Side-chain swaps in a nanobody modelled against EspC

The starting design was a 126-residue nanobody modelled on the helices of EspC, a type VII excreted virulence factor from Streptoalloteichus. Structures were computed rather than measured, as was every gain, loss or tie in binding.

Target sequence: MSGFEMSPEHLGRAIGDIDSAVARLEEAQRTLDGAKGDPSAFGVSDEGAALGGKWNTVVEARQREVAEEIAALRDLQVGLDDALREYEAAERENRAAADAVSGGAR

Starting nanobody: EVQLVESGGGLVQPGGSLRLSCAASGRTRYIQTMAWFRQAPGQEREFVAGIRWSDGSTLYADSVRGRFTNSRDNSKNTLYLQMNSLRAEDTAVYYCAASYSGVFDLLYNEVFYIYWGQGTLVTVSS

Structure prediction before any mutation:
Amino acid sequence: MSGFEMSPEHLGRAIGDIDSAVARLEEAQRTLDGAKGDPSAFGVSDEGAALGGKWNTVVEARQREVAEEIAALRDLQVGLDDALREYEAAERENRAAADAVSGGAR
Amino acid sequence: EVQLVESGGGLVQPGGSLRLSCAASGRTRYIQTMAWFRQAPGQEREFVAGIRWSDGSTLYADSVRGRFTNSRDNSKNTLYLQMNSLRAEDTAVYYCAASYSGVFDLLYNEVFYIYWGQGTLVTVSS
Repeated sequence: MSGFEMSPEHLGRAIGDIDSAVARLEEAQRTLDGAKGDPSAFGVSDEGAALGGKWNTVVEARQREVAEEIAALRDLQVGLDDALREYEAAERENRAAADAVSGGAR
Repeated sequence: EVQLVESGGGLVQPGGSLRLSCAASGRTRYIQTMAWFRQAPGQEREFVAGIRWSDGSTLYADSVRGRFTNSRDNSKNTLYLQMNSLRAEDTAVYYCAASYSGVFDLLYNEVFYIYWGQGTLVTVSS
């Protein structure tokens, strides 16, 4: 029944996968920022300027959503990193206990 | 979850100096960027200075370049803002913000910052 426990290798891989996902989302942030433009590029009419403003508002909403996705992924990553650190600490305690039982002679 | 606490605000005369601090606590390990924003009465909040935590690279608003210096202390998870040559226009509530995103060119954009402090008031007045 412990087949769902995360091994240290699985935790480390998951942490690395989150790093990769965040890197792709950061690329999306740069792309979205570059997609914002001068409202006047949609024409000098009132309708053209309004369209440009709506476009930038949509782009900024997407940027905010991506920032929230990155934050959620990093928050998950902190939890995985904490679990990995706890696992490693328990392993060090088990090794120290085993060394003490062998009488400290070896 | 990150908590940010600003300190160091106060009343100072024009031409004076002040140093702000922002202490981060909680799940700080993956903070990639931190920044200062400010909001004067009746104005929208504006970017002041941002820092990429990994290498200390800093982006400044044009209005403060040359007068303000951003810096960090990794061991204390603390961001500092040294403000010199203060002017009346610098009067504002100063906010610290943090993000898990590391995109340096976007440090100015408040939409990237998820965690915010309560602010510290800086008043520059003769």

Numbering ran sequentially along each chain, without an antibody scheme. The binder's CDR1 loop lay over target Arg74 to Asp81, while its CDR3 loop reached from target Glu26, Gln29, Arg30 and Asp33 across to the stretch from Arg64 to Arg74. Every mutant was made from the best design so far, and all swaps were in the binder.

1. Y30H, S101V and L106I were combined. Tyr30 had rested on target Arg74, Gln77, Val78 and Asp81, Ser101 had grazed Glu26 and Ile70, and Leu106 had covered Gln29 and Asp33. Binding was predicted to be no different. His30 hydrogen-bonded to target Gln77 and Asp81 and Val101 met Ala67 and Ile70, but Ile106 kept only Asp33 and binder Arg29 lost its salt bridge to Asp81. Gains and losses may have cancelled.

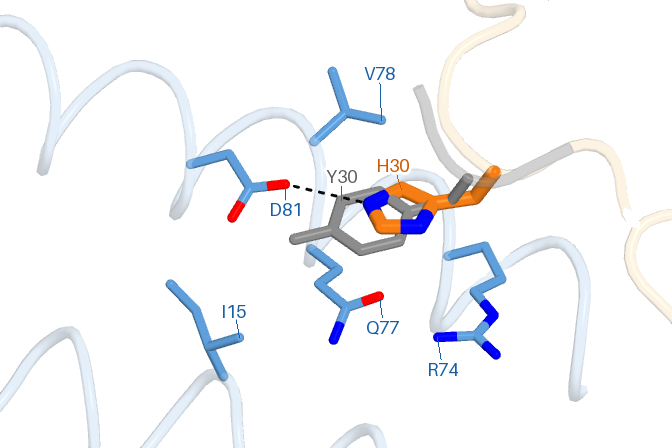
Y30H beside target Arg74, Gln77, Val78 and Asp81, with the old side chain gray, the new one orange and target residues blue. Dashes in these pictures mark polar contacts in a single prediction; the text goes by what most predictions agree on, which may be fewer bonds.

2. Y100W enlarged an aromatic ring that lay against target Ala71 and Arg74. The mutant was expected to grip about as firmly as the best design so far. Trp100 also reached target Asp75, and binder Asn109 gained a hydrogen bond to Asp33, without evident benefit.

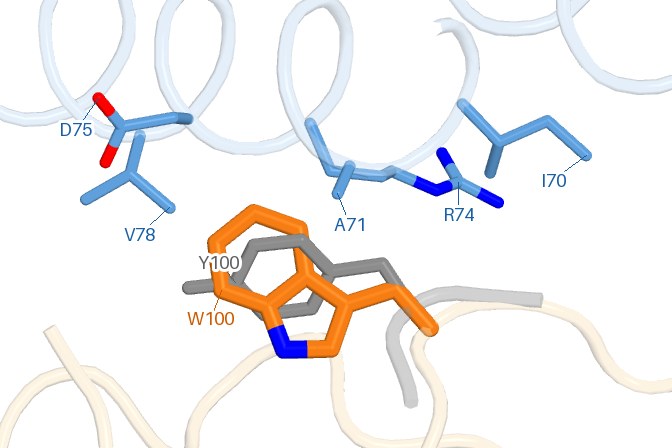
Y100W near target Ala71, Arg74 and Asp75.

3. R29Q and N109L accompanied Y100W. Arg29 had formed a salt bridge with target Asp81 close to the like-charged Arg85, Tyr100 had touched Ala71 and Arg74, and Asn109 had skimmed Asp33, Lys36 and Gln63. The computed verdict was strongly detrimental. No reliable pose emerged. Since Y100W alone was tolerated, suspicion fell on the other swaps or the combination.

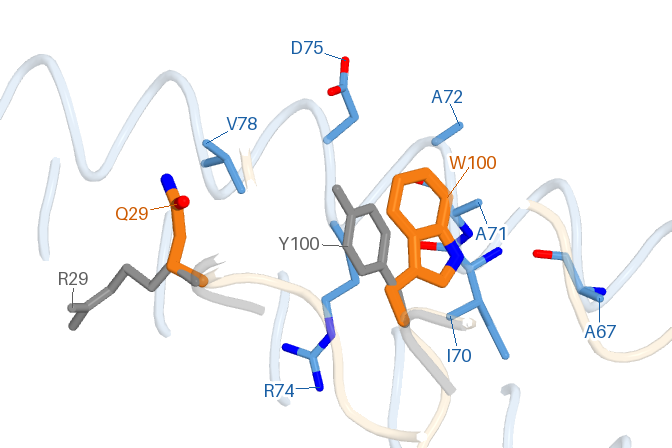
Y100W and R29Q overlaid on the earlier pose, with target Ala71, Arg74 and Val78.

4. Y30R, S101A and V111D altered Tyr30, which lay along target Arg74 to Asp81, Ser101, at the fringe of Glu26 and Ile70, and Val111, which leaned on Arg64. Predicted engagement was greatly reduced. The binder could not be placed with confidence. Charges at two packing positions may have been costly, but neither was isolated.

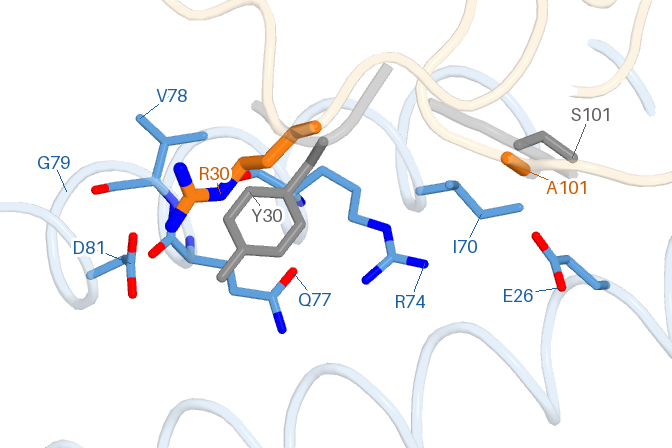
Y30R and S101A overlaid on the earlier pose, with target Glu26, Ile70, Arg74 and Asp81.

5. R29A removed the arginine paired with target Asp81, while S101L and V103L enlarged residues beside Glu26 and Ile70 and against Glu26 and Arg30, respectively. The swaps made for a far worse predicted binder. Its position was uncertain, and crowding by neighbouring leucines remained only a possible cause.

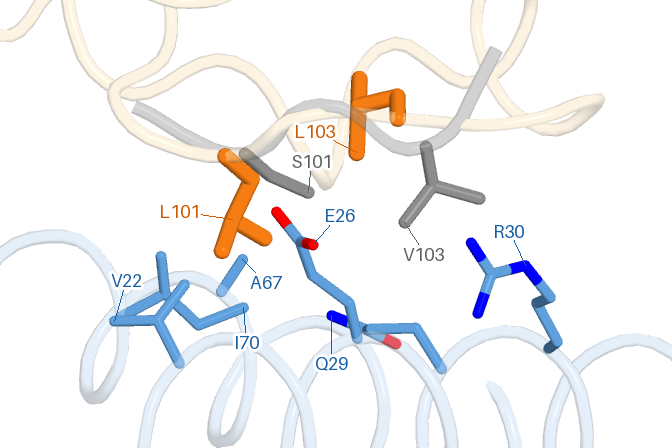
S101L and V103L overlaid on the earlier pose, with target Glu26, Arg30 and Ile70.

6. R27E, Y30D and Y108F were introduced together. Arg27 had touched target Val78 and hydrogen-bonded to the Asp75 backbone, Tyr30 had spanned Arg74 to Asp81, and Tyr108 had hydrogen-bonded to Asp33. Binding was predicted to be much weaker. No dependable pose was found. The new carboxylates may have been repelled by target Asp75, Asp81 and Asp82, and Phe108 lacked a hydroxyl to offer Asp33.

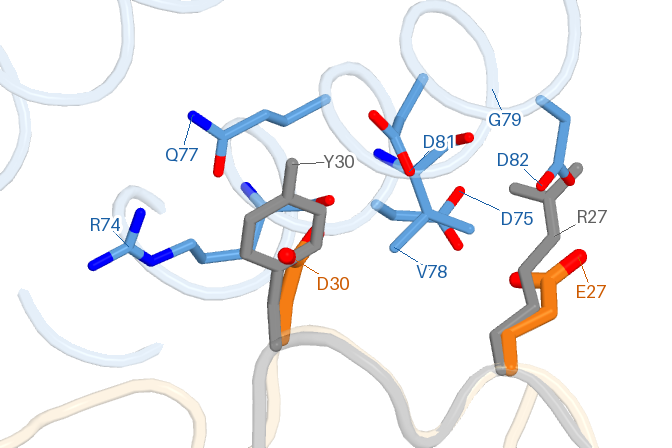
Y30D and R27E overlaid on the earlier pose, with target Asp75, Asp81 and Asp82.

7. L106R replaced the leucine lying on target Gln29 and Asp33. The mutant was expected to hold the target less firmly. Its placement was unresolved. Although arginine could in principle pair with target Asp33, lost packing or repulsion from Arg30 may have mattered more.

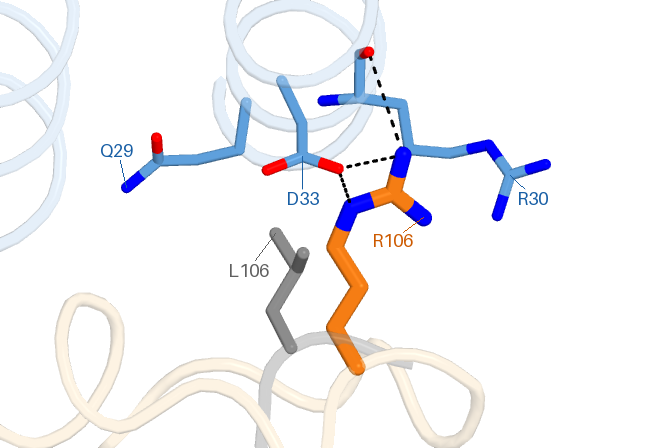
L106R near target Gln29, Arg30 and Asp33.

8. R52S shortened a CDR2 residue that had no lasting contact with the target. The swap was computed to be inconsequential. Ser52 also stayed clear, as expected for a position outside the interface.

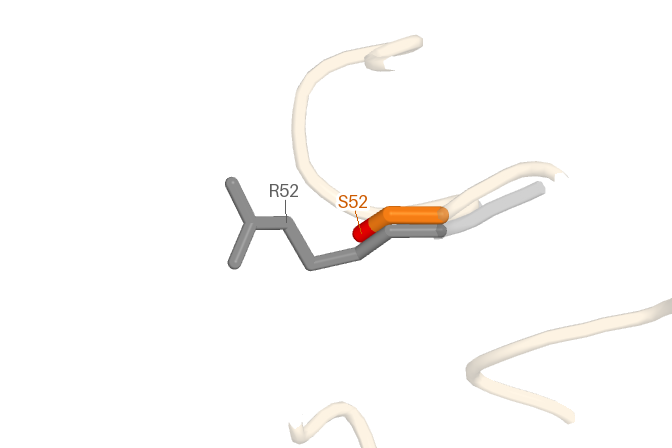
R52S, with no target residue close enough to be drawn.

9. R27K, S101R and L106E changed Arg27, on target Asp75 and Val78, Ser101, near Glu26 and Ile70, and Leu106, on Gln29 and Asp33. Modelled engagement fell sharply. No convincing pose remained. Glu106 would have faced the like-charged target Asp33, though the other swaps could also have been responsible.

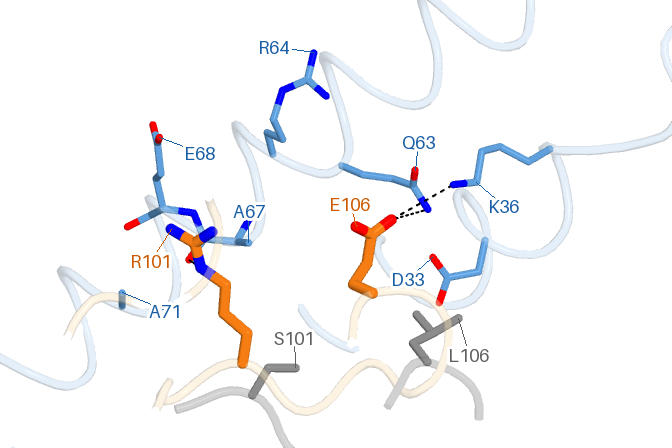
S101R and L106E, with target Asp33, Lys36, Arg64 and Glu68.

10. Y30M, Y100W and V103K replaced Tyr30, along target Arg74 to Asp81, Tyr100, on Ala71 and Arg74, and Val103, on Glu26 and Arg30. The result was a worse predicted binder. Met30 retained only target Gln77 and Val78, Trp100 touched Arg74 and bonded to it through the backbone, and Lys103 sat on Glu26 close to Arg30. Thinner packing and repulsion between Lys103 and target Arg30 were both plausible causes.

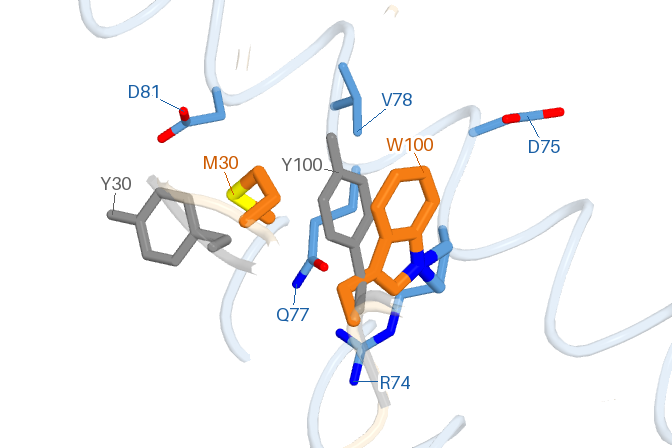
Y100W and Y30M, with the old binder overlaid on the new pose beside target Arg74, Gln77 and Val78.

11. R29N neutralised the residue that bridged to target Asp81 near Arg85. Predicted binding was essentially unchanged. Asn29 made no persistent contact, suggesting that attraction to target Asp81 had been offset by repulsion from Arg85, or that the bridge was worth little.

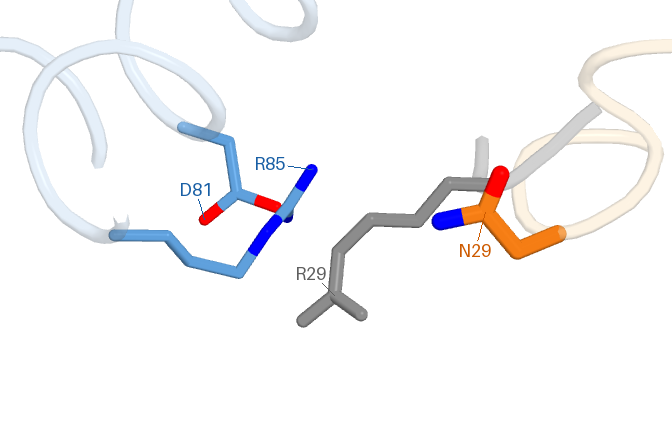
R29N near target Asp81 and Arg85.

12. R29S, L107M and F112K altered Arg29, the partner of target Asp81, Leu107, which had no stable contact, and Phe112, which rested on Gln29. The mutant was expected to grip less firmly. Its pose was doubtful. Because position 29 had tolerated losing its charge, Lys112 was a reasonable but unproven suspect.

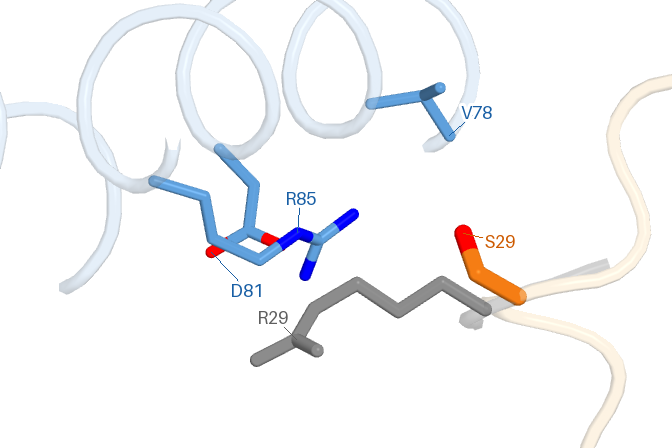
R29S near target Val78, Asp81 and Arg85.

13. Y100T put a small polar residue in place of the ring on target Ala71 and Arg74. The computed verdict was beneficial, and this mutant became the best design so far. Thr100 packed against target Arg74 and hydrogen-bonded to it through the backbone, while binder Ser101 gained a hydrogen bond to Gln29. The smaller side chain may have let the loop settle better.

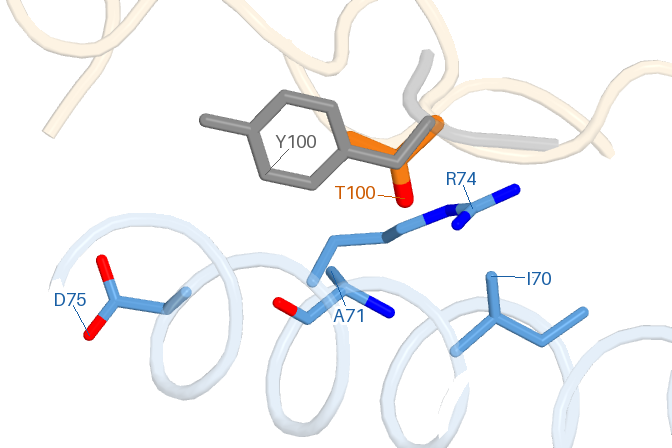
Y100T near target Ile70, Ala71 and Arg74.

14. N109H, made with Thr100 in place, changed a residue that only brushed target Asp33, Lys36 and Gln63. Predicted engagement was comparable to that of the best design so far. His109 hydrogen-bonded to target Lys36, but a bond at this edge probably gained little over contact with water.

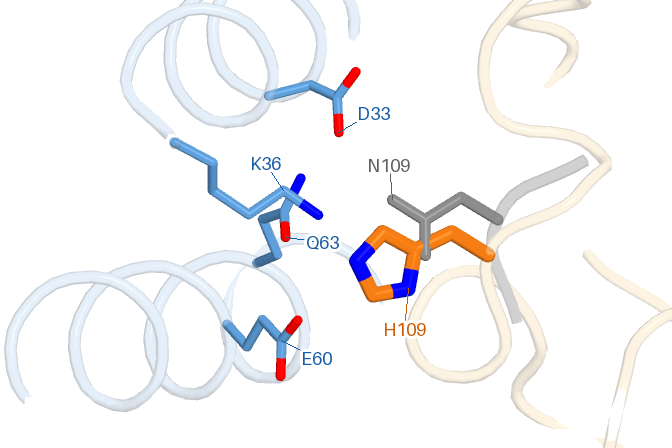
N109H near target Asp33, Lys36 and Gln63.

15. R29N was applied to the Thr100 design, where Arg29 bridged to target Asp81 and Asp82 while lying against Arg85. It made for an essentially unchanged predicted binder. Asn29 just reached target Val78, and binder Tyr30 gained a hydrogen bond to Asp81. The arginine again seemed dispensable.

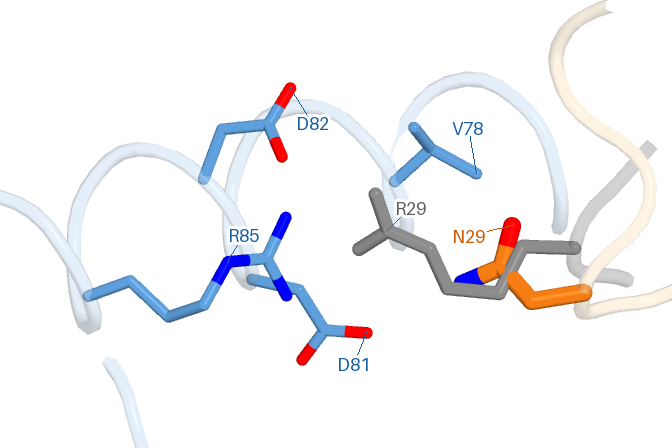
R29N near target Val78, Asp81, Asp82 and Arg85.

16. I114H replaced an aliphatic residue on target Ala67, Glu68 and Ala71. Binding was predicted to be tighter, and the swap was carried forward with Y100T. His114 lay on target Glu68 and Ala71, binder Tyr115 came to rest on Ala71, and Tyr30 hydrogen-bonded to Asp81. A polar ring may have suited the neighbouring glutamate better than isoleucine had.

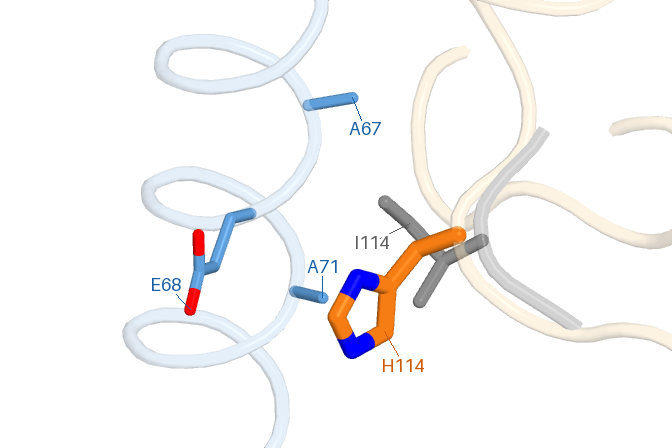
I114H near target Ala67, Glu68 and Ala71.

17. R29K kept the charge of a residue that touched target Val78 and bridged to Asp81 and Asp82 near Arg85. The expected grip was about as firm as before. Lys29 paired with target Asp81 alone and avoided Arg85, consistent with a tolerant position.

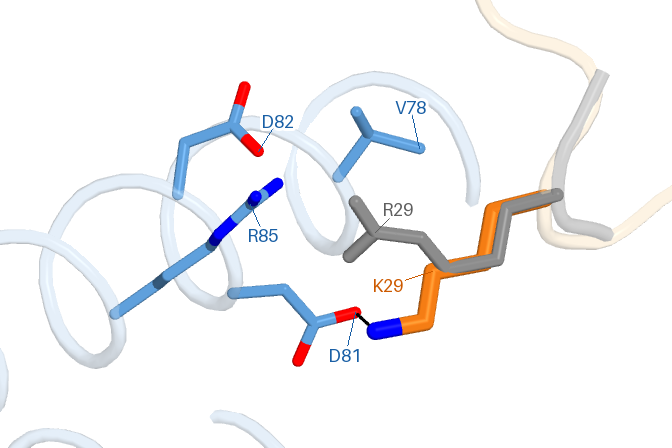
R29K near target Asp81, Asp82 and Arg85.

18. T100V exchanged a hydroxyl for a methyl group in the residue that touched and backbone-bonded to target Arg74. The computed verdict was detrimental. Val100 kept that bond and added packing on target Ile70 and Ala71. Binder Ser101 bonded to target Glu26 and Arg27 bridged to Asp82, but Arg27 lost its packing on Asp75 and Tyr30 its hold on Asp81. As valine and threonine are similar in shape, polarity probably mattered here as well as size.

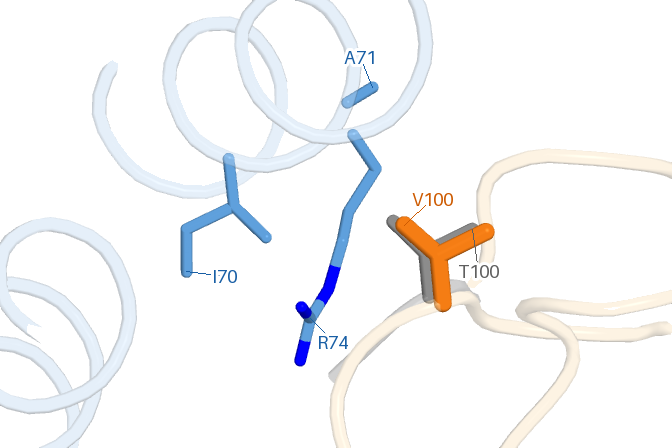
T100V near target Ile70, Ala71 and Arg74.

19. R52S, V111N and F112V were combined. Arg52 had been clear of the interface, Val111 had lain on target Gln63 and Arg64, and Phe112 on Gln29. Predicted engagement improved, and all three swaps were kept. Ser52 stayed clear, Val112 still touched target Gln29, and Asn111 packed against Glu60 and Arg64, hydrogen-bonding to the latter. Binder Asp105 gained a salt bridge to target Arg30, Asn109 bonded to Gln63 and His114 reached Ala67, while Ser101 lost its bond to Gln29. R52S alone had been neutral, so the CDR3 pair probably accounted for the gain, in unknown shares.

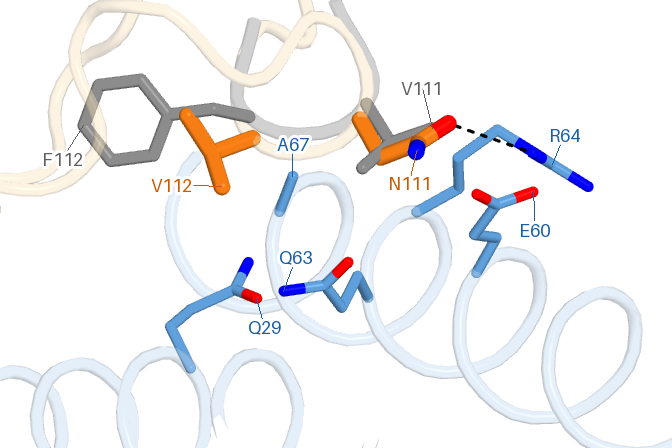
V111N and F112V near target Gln29, Glu60 and Arg64.

The best design overall carried R52S, Y100T, V111N, F112V and I114H. It was predicted to bind far better than the starting design, with moderate confidence in the modelled interface.

Final nanobody: EVQLVESGGGLVQPGGSLRLSCAASGRTRYIQTMAWFRQAPGQEREFVAGISWSDGSTLYADSVRGRFTNSRDNSKNTLYLQMNSLRAEDTAVYYCAASTSGVFDLLYNENVYHYWGQGTLVTVSS

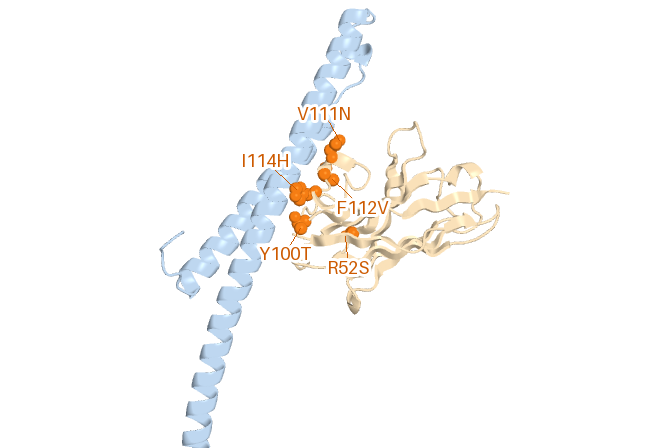
The whole final complex, with the target pale blue, the binder pale orange and side chains that differ from the start as orange spheres.

The predictions favored a binder that met this charged helical surface with modestly sized, often polar CDR3 side chains. The clearest preferences were threonine at 100 against target Arg74, over aromatic rings or valine, and histidine at 114 over Glu68 and Ala71. Asn111 at target Arg64 and Val112 at Gln29 were favored only as part of a group.

The rest of the modelled interface relied on binder Arg27 at target Asp75, Tyr30 along Arg74 to Asp81, nonpolar Val103 and Leu106 on the helix from Glu26 to Asp33, Asp105 opposite Arg30, and a hydrogen-bond donor at 108 for Asp33. Binder position 29 accepted arginine, lysine or asparagine, and 52 mattered little alone. The predictions disfavored arginine at 106 and, on evidence from combined swaps only, acids in CDR1, new charges at other packing positions and bulky residues at 101. Extra contacts alone did not reliably improve predicted binding.